Biochemist: How does a small protein grip a helical surface where greasy side chains are interspersed with hydroxyl groups and charges? That is the problem posed by this spore coat protein from Paenibacillus sp. Soil787, and our candidate is a 93-residue minibinder.

The target sequence is: MSQQSLAIHEALELHELLSAKTVCLTEAKAREKLVQDPQLKALIQQDIQNSTQAVKGIQGVLSQVANMTL

The starting binder is: SPEEERRRKIQEIIALLRKILRILESPDKSEPNKKEAIRLLRELAEEKEILSPNIRKTLRILADILESGKDFAEDAKVVAEIVQILINIVAQL

Structural biologist: Every structure and outcome here comes from computation, so these are informed guesses rather than measurements. The binder engages through helices 3 and 4. Its I61, I82, I85 and I89 cover a stretch of target including L18, T22, L25 and T26, while its K57, D75 and E81 pair with the target's E27, K33 and K29, respectively. We compare each design with the parent, meaning the best one so far.

Biochemist: Does K57L+E81Q+I82L+L93I enhance binding?

Structural biologist: No, it is predicted to reduce binding greatly, and the complex cannot be modelled reliably. The replacements remove the salt bridges to the target's E27 and K29, and reshape the side chains lying against its L25, K29 and H15. With everything changed together, no single replacement can be blamed.

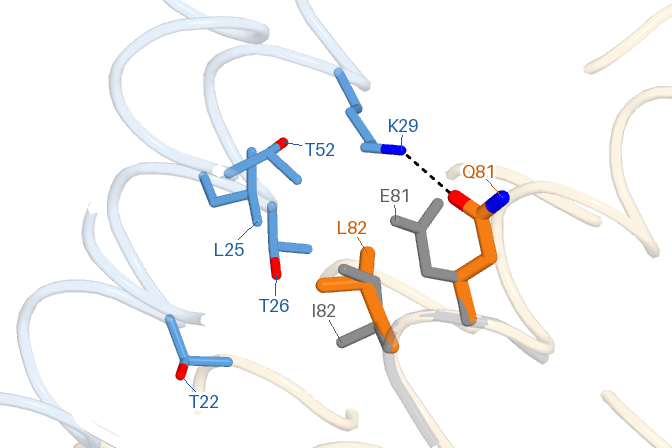
I82L and E81Q near target T22, L25, T26, K29 and T52, with old side chains gray, new ones orange and target residues blue. Only one of the repeated predictions is pictured each time, with dashes for its possible hydrogen bonds; the text follows the consensus of the predictions, so the two can differ.

Biochemist: How does L62Y affect the thermodynamic favourability of binding?

Structural biologist: The predicted favourability falls sharply, leaving no trustworthy bound arrangement. The binder's L62, on helix 3, rests against the target's T26. Tyrosine brings a rigid ring and a hydroxyl, which probably do not fit the space a leucine fills.

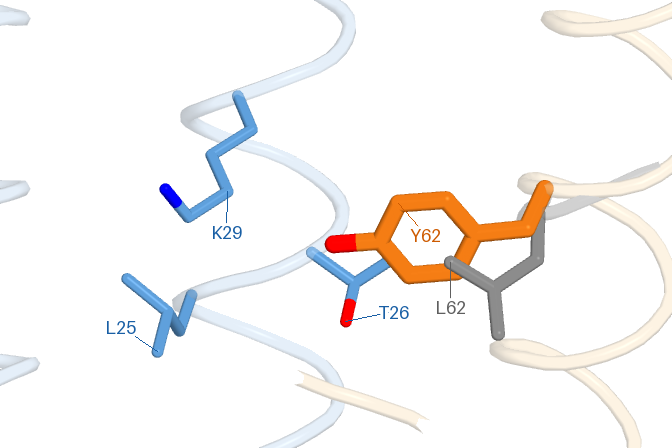
L62Y laid onto the parent's pose, beside target L25, T26 and K29.

Biochemist: Should I65Q be considered a downgrade from the parent?

Structural biologist: Yes, a predicted downgrade. Isoleucine at this helix 3 position sits against the target's A30 and K33, whereas glutamine only grazes them. An alanine methyl and the hydrocarbon stem of a lysine offer a nonpolar surface, which an amide presumably covers less well.

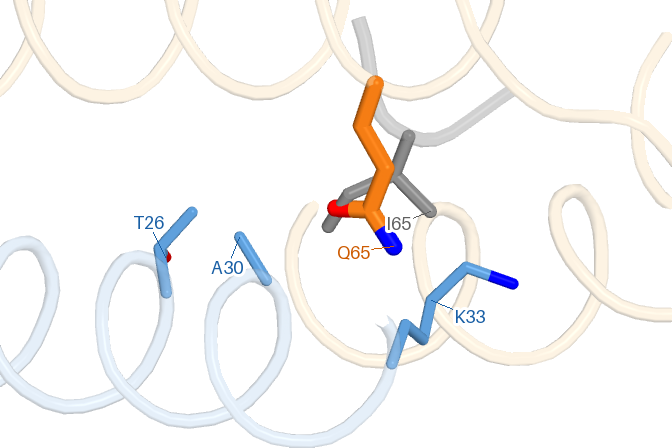
I65Q with target T26, A30 and K33.

Biochemist: How would you describe the impact of D75W?

Structural biologist: Negative, according to the model. On helix 4, D75 forms a salt bridge with the target's K33. Tryptophan leans on that lysine but cannot balance its charge, and the binder's I65 loses its own contact with K33. The added surface apparently does not repay those losses.

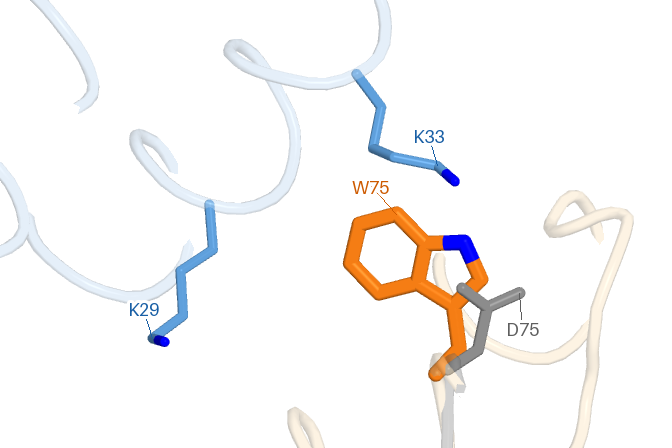
D75W with target K29 and K33.

Biochemist: Does D75I enhance binding?

Structural biologist: No, predicted binding is much weaker, and the binder has no dependable placement. Both hydrophobic replacements give up the bridge to the target's K33, suggesting that the carboxylate matters here. The contacts do not explain why isoleucine fares worse than tryptophan.

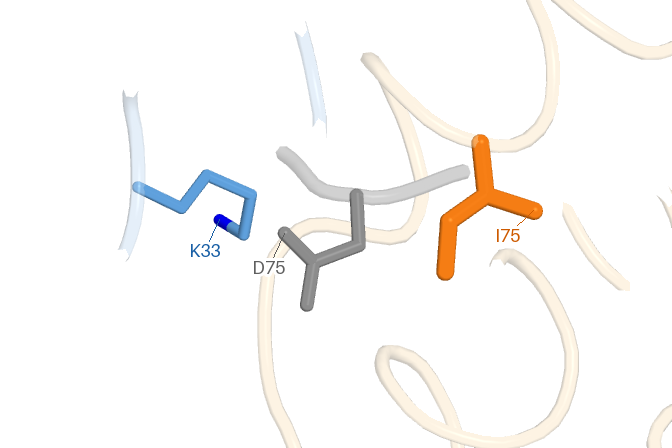
D75I laid onto the parent's pose, beside target K33.

Biochemist: What happens to the favourability of binding with K57E?

Structural biologist: It is essentially unaffected in the prediction, so we keep the parent. Glutamate preserves this helix 3 position's contact with the target's V23, but turns the salt bridge with target E27 into a meeting of like charges. Perhaps water screens the pair. Evidently a modelled salt bridge need not contribute much.

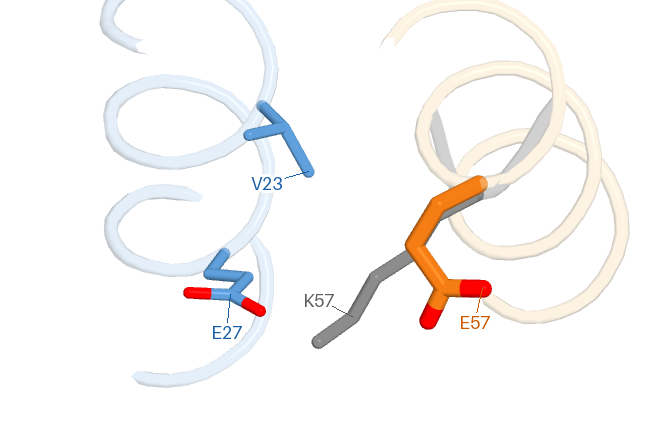
K57E with target V23 and E27.

Biochemist: Is I61F+I65L+E81R+I89E a downgrade?

Structural biologist: Yes, a large one by prediction, with no credible complex. Phenylalanine adds bulk by the target's T26 and E27, and leucine alters the shape facing its A30 and K33. Arginine puts positive charge where glutamate paired with target K29, while the new glutamate brings charge toward target L18 and T22. Any of these could contribute.

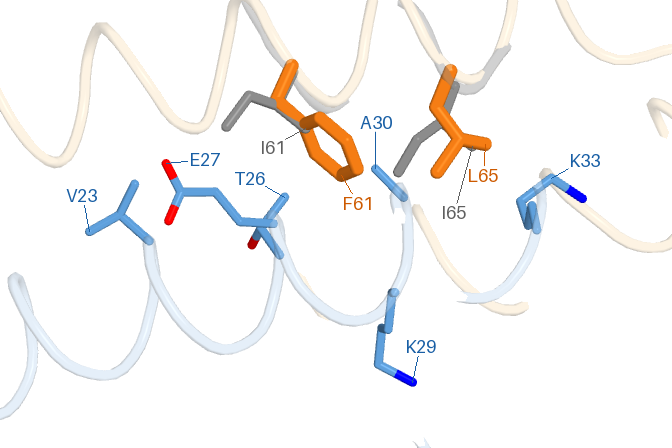
I61F and I65L laid onto the parent's pose, with target V23, T26, E27, K29, A30 and K33.

Biochemist: What is the impact of N54Y+L86H+I89W+L93N?

Structural biologist: Most likely strongly negative, and the model cannot settle on a binding mode. Rings replace N54, against the target's S19 and V23; L86, just reaching its T22; and I89, against its L18 and T22. The leucine covering target H15 also turns polar. Crowding is plausible, but the effects cannot be separated.

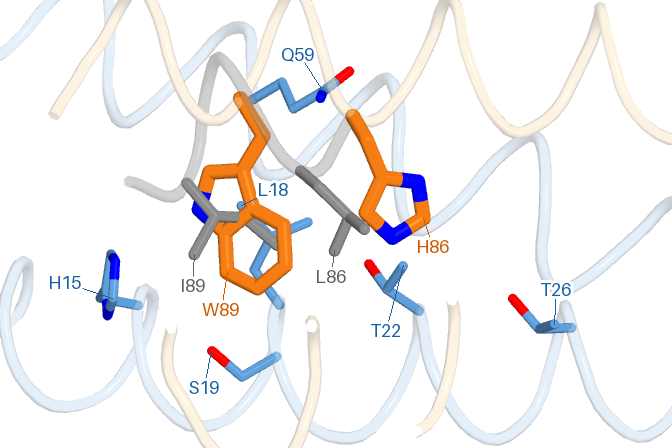
I89W and L86H with target H15, L18, S19, T22, T26 and Q59.

Biochemist: Does K57R+I85V+L86F+Q92R improve binding?

Structural biologist: No, it is expected to weaken binding severely, and the docking becomes uncertain. Valine shortens the side chain against the target's T22 and V55, while phenylalanine enlarges its neighbour. One arginine preserves the charge facing target E27, and the other adds charge near target H15. Disturbed helix 4 packing is one possible explanation.

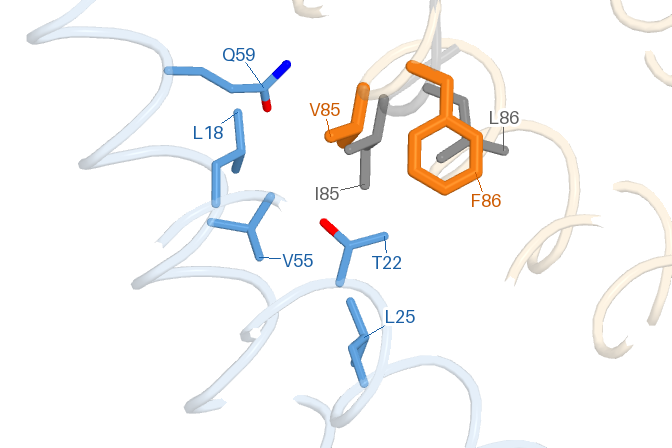
I85V and L86F with target L18, T22, L25, V55 and Q59.

Biochemist: How does favourability respond to I14V?

Structural biologist: The computed favourability hardly moves. This position lies on helix 1, and neither side chain makes lasting contact with the target. Losing a methyl group there seems to be tolerated.

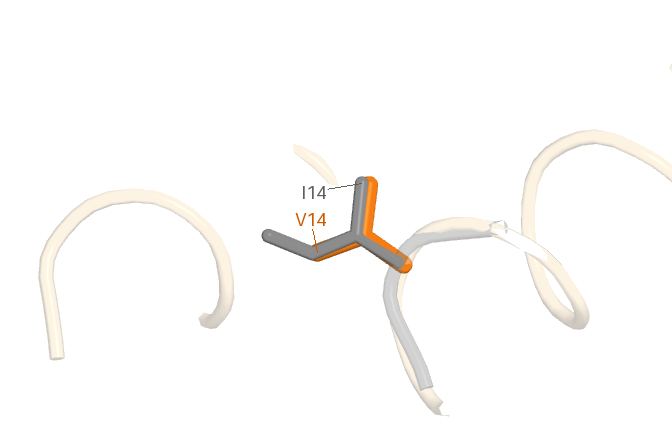
I14V, with no target residue close enough to be drawn.

Biochemist: Would I61V count as a downgrade?

Structural biologist: No, it is predicted to be a lateral move. Valine retains the contacts that isoleucine makes from helix 3 to the target's T26 and E27. Both are branched and nonpolar, and the smaller one appears sufficient. The parent stays unchanged.

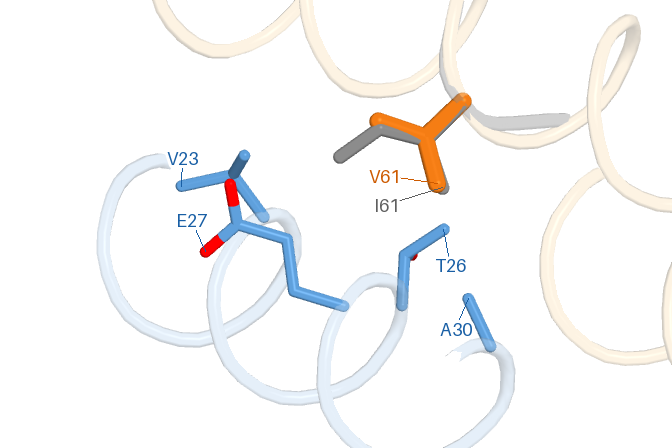
I61V with target V23, T26, E27 and A30.

Biochemist: How would you describe the effect of L62Q+E81I+Q92N+L93N?

Structural biologist: Very negative in the model, which finds no convincing way to seat the binder. Amides replace the leucines against the target's T26 and H15, isoleucine removes a bridge to its K29, and the marginally contacting Q92 is shortened. Losing both nonpolar cover and charge pairing could explain it, though none is isolated.

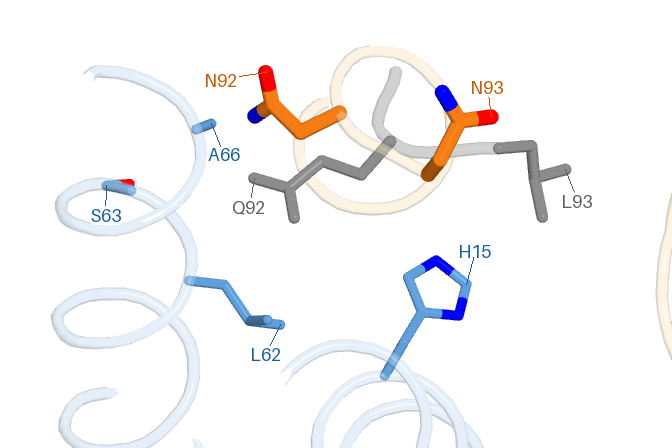
Q92N and L93N laid onto the parent's pose, with target H15, L62, S63 and A66.

Biochemist: Does N54M enhance binding?

Structural biologist: No, predicted binding is about the same. Asparagine on helix 3 touches the target's S19 and V23, and methionine keeps both while reaching its A20 too. The extra contact brings no clear benefit, so N54 stays.

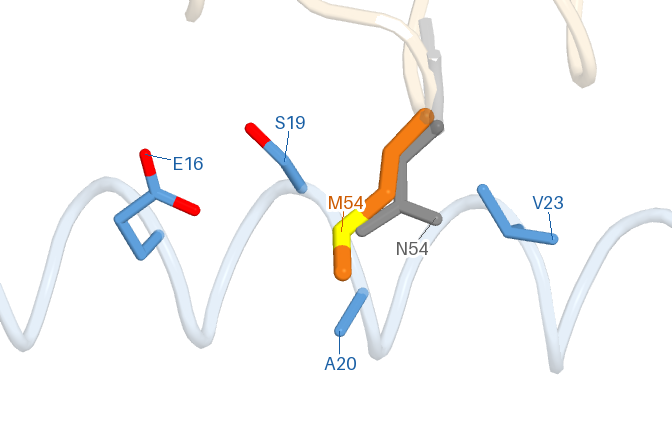
N54M with target E16, S19, A20 and V23.

Biochemist: How is favourability affected by Q92K?

Structural biologist: It should be largely unaffected. Near the end of helix 4, glutamine brushes the target's H15, L62 and S63. Lysine makes firmer contact with the target's L62, probably through its hydrocarbon stem, but that is not enough to displace the parent.

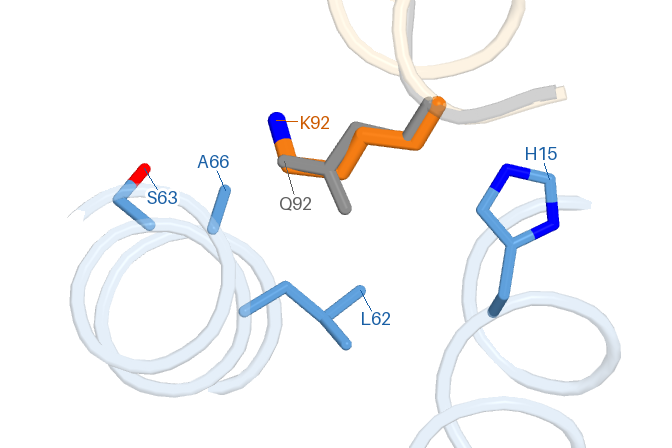
Q92K with target H15, L62, S63 and A66.

Biochemist: Should we regard V78D as a downgrade?

Structural biologist: No, a predicted upgrade, and it becomes the parent. Valine on helix 4 simply lies against the target's K29. Aspartate touches both K29 and K33 of the target and forms salt bridges with them. Together with the binder's D75 and E81, it makes an acidic patch opposite those lysines, and this charge matching probably explains the gain.

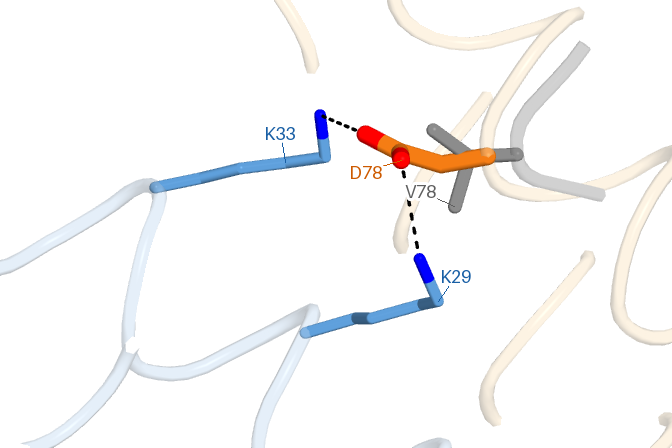
V78D with target K29 and K33.

Biochemist: What impact does E4G+I65M+N88P+I89Q have on that parent?

Structural biologist: Positive, most likely, so the new parent carries these replacements along with D78. M65 keeps the contacts with the target's A30 and K33 and extends to its K29. P88 settles against target Q59, which asparagine only skimmed. Q89 retains the backbone hydrogen bond to target H15 and the contact with target L18, and adds a hydrogen bond to target T22. Position 4, on helix 1, has no steady target contact either way.

Elsewhere, the binder's N54 gains a hydrogen bond to target S19, and D78 stops lying against target K29 while keeping the salt bridge. Better nonpolar coverage and new hydrogen bonds may both help, but no replacement can take individual credit. Glycine and proline usually destabilize helices, so I would not generalize from them.

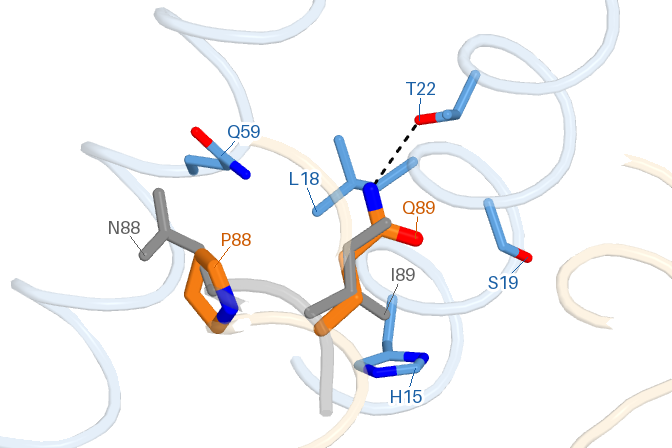
I89Q and N88P with target H15, L18, S19, T22 and Q59.

Biochemist: Does E74L enhance binding?

Structural biologist: No, binding is predicted to be essentially unaltered, and we retain E74. Either side chain at this helix 4 position makes only glancing contact with the target's K33. Unlike its neighbour D75, this acid forms no salt bridge, which may be why it is dispensable.

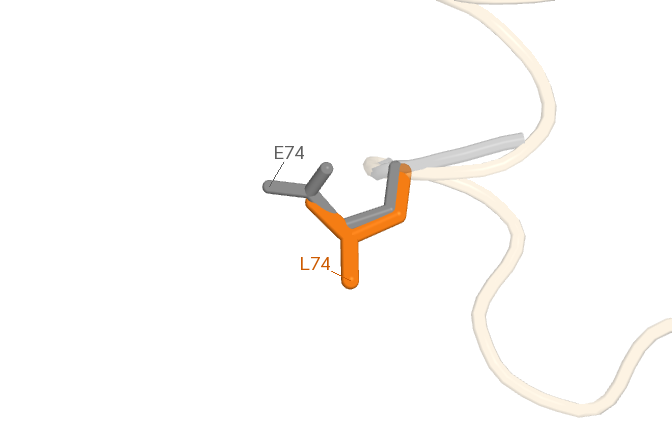
E74L, with no target residue close enough to be drawn.

Biochemist: Which design is best overall?

Structural biologist: The one carrying E4G+I65M+V78D+N88P+I89Q. It is predicted to bind far better than the start, with a confidently modelled interface.

Its sequence is: SPEGERRRKIQEIIALLRKILRILESPDKSEPNKKEAIRLLRELAEEKEILSPNIRKTLRILADMLESGKDFAEDAKDVAEIVQILIPQVAQL

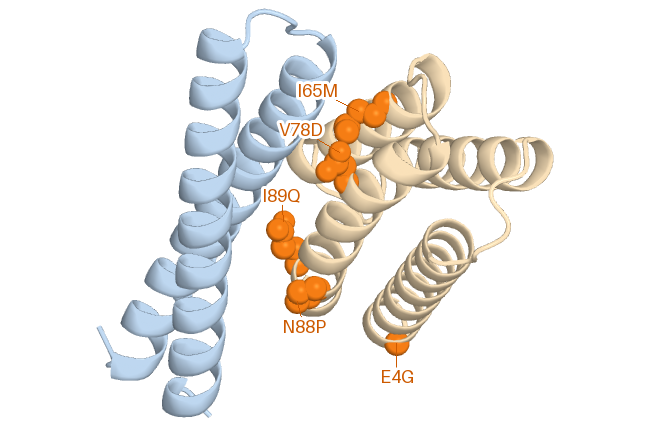
The final complex, with the target pale blue, the binder pale orange and side chains that differ from the start as orange spheres.

Biochemist: What does this target want from a binder?

Structural biologist: The predictions favor acids at binder positions 75, 78 and 81, facing the target's K29 and K33, with the clearest evidence for D75 and D78. Alongside, they favor aliphatic cover: isoleucine or valine at 61 and leucine at 62 over target T26, isoleucine or methionine at 65 over target A30 and K33, and I82 and I85 against target L25 and V55. The best design also has N54 and Q89 hydrogen bonding to target S19 and T22, P88 against target Q59 and L93 against target H15, though their separate contributions are unknown.

Binder positions 54, 57, 74 and 92 tolerate the single replacements tried. The predictions argue against tyrosine at 62, glutamine at 65 and hydrophobic residues at 75, and suggest caution in changing several interface residues at once, which usually leaves no reliable complex.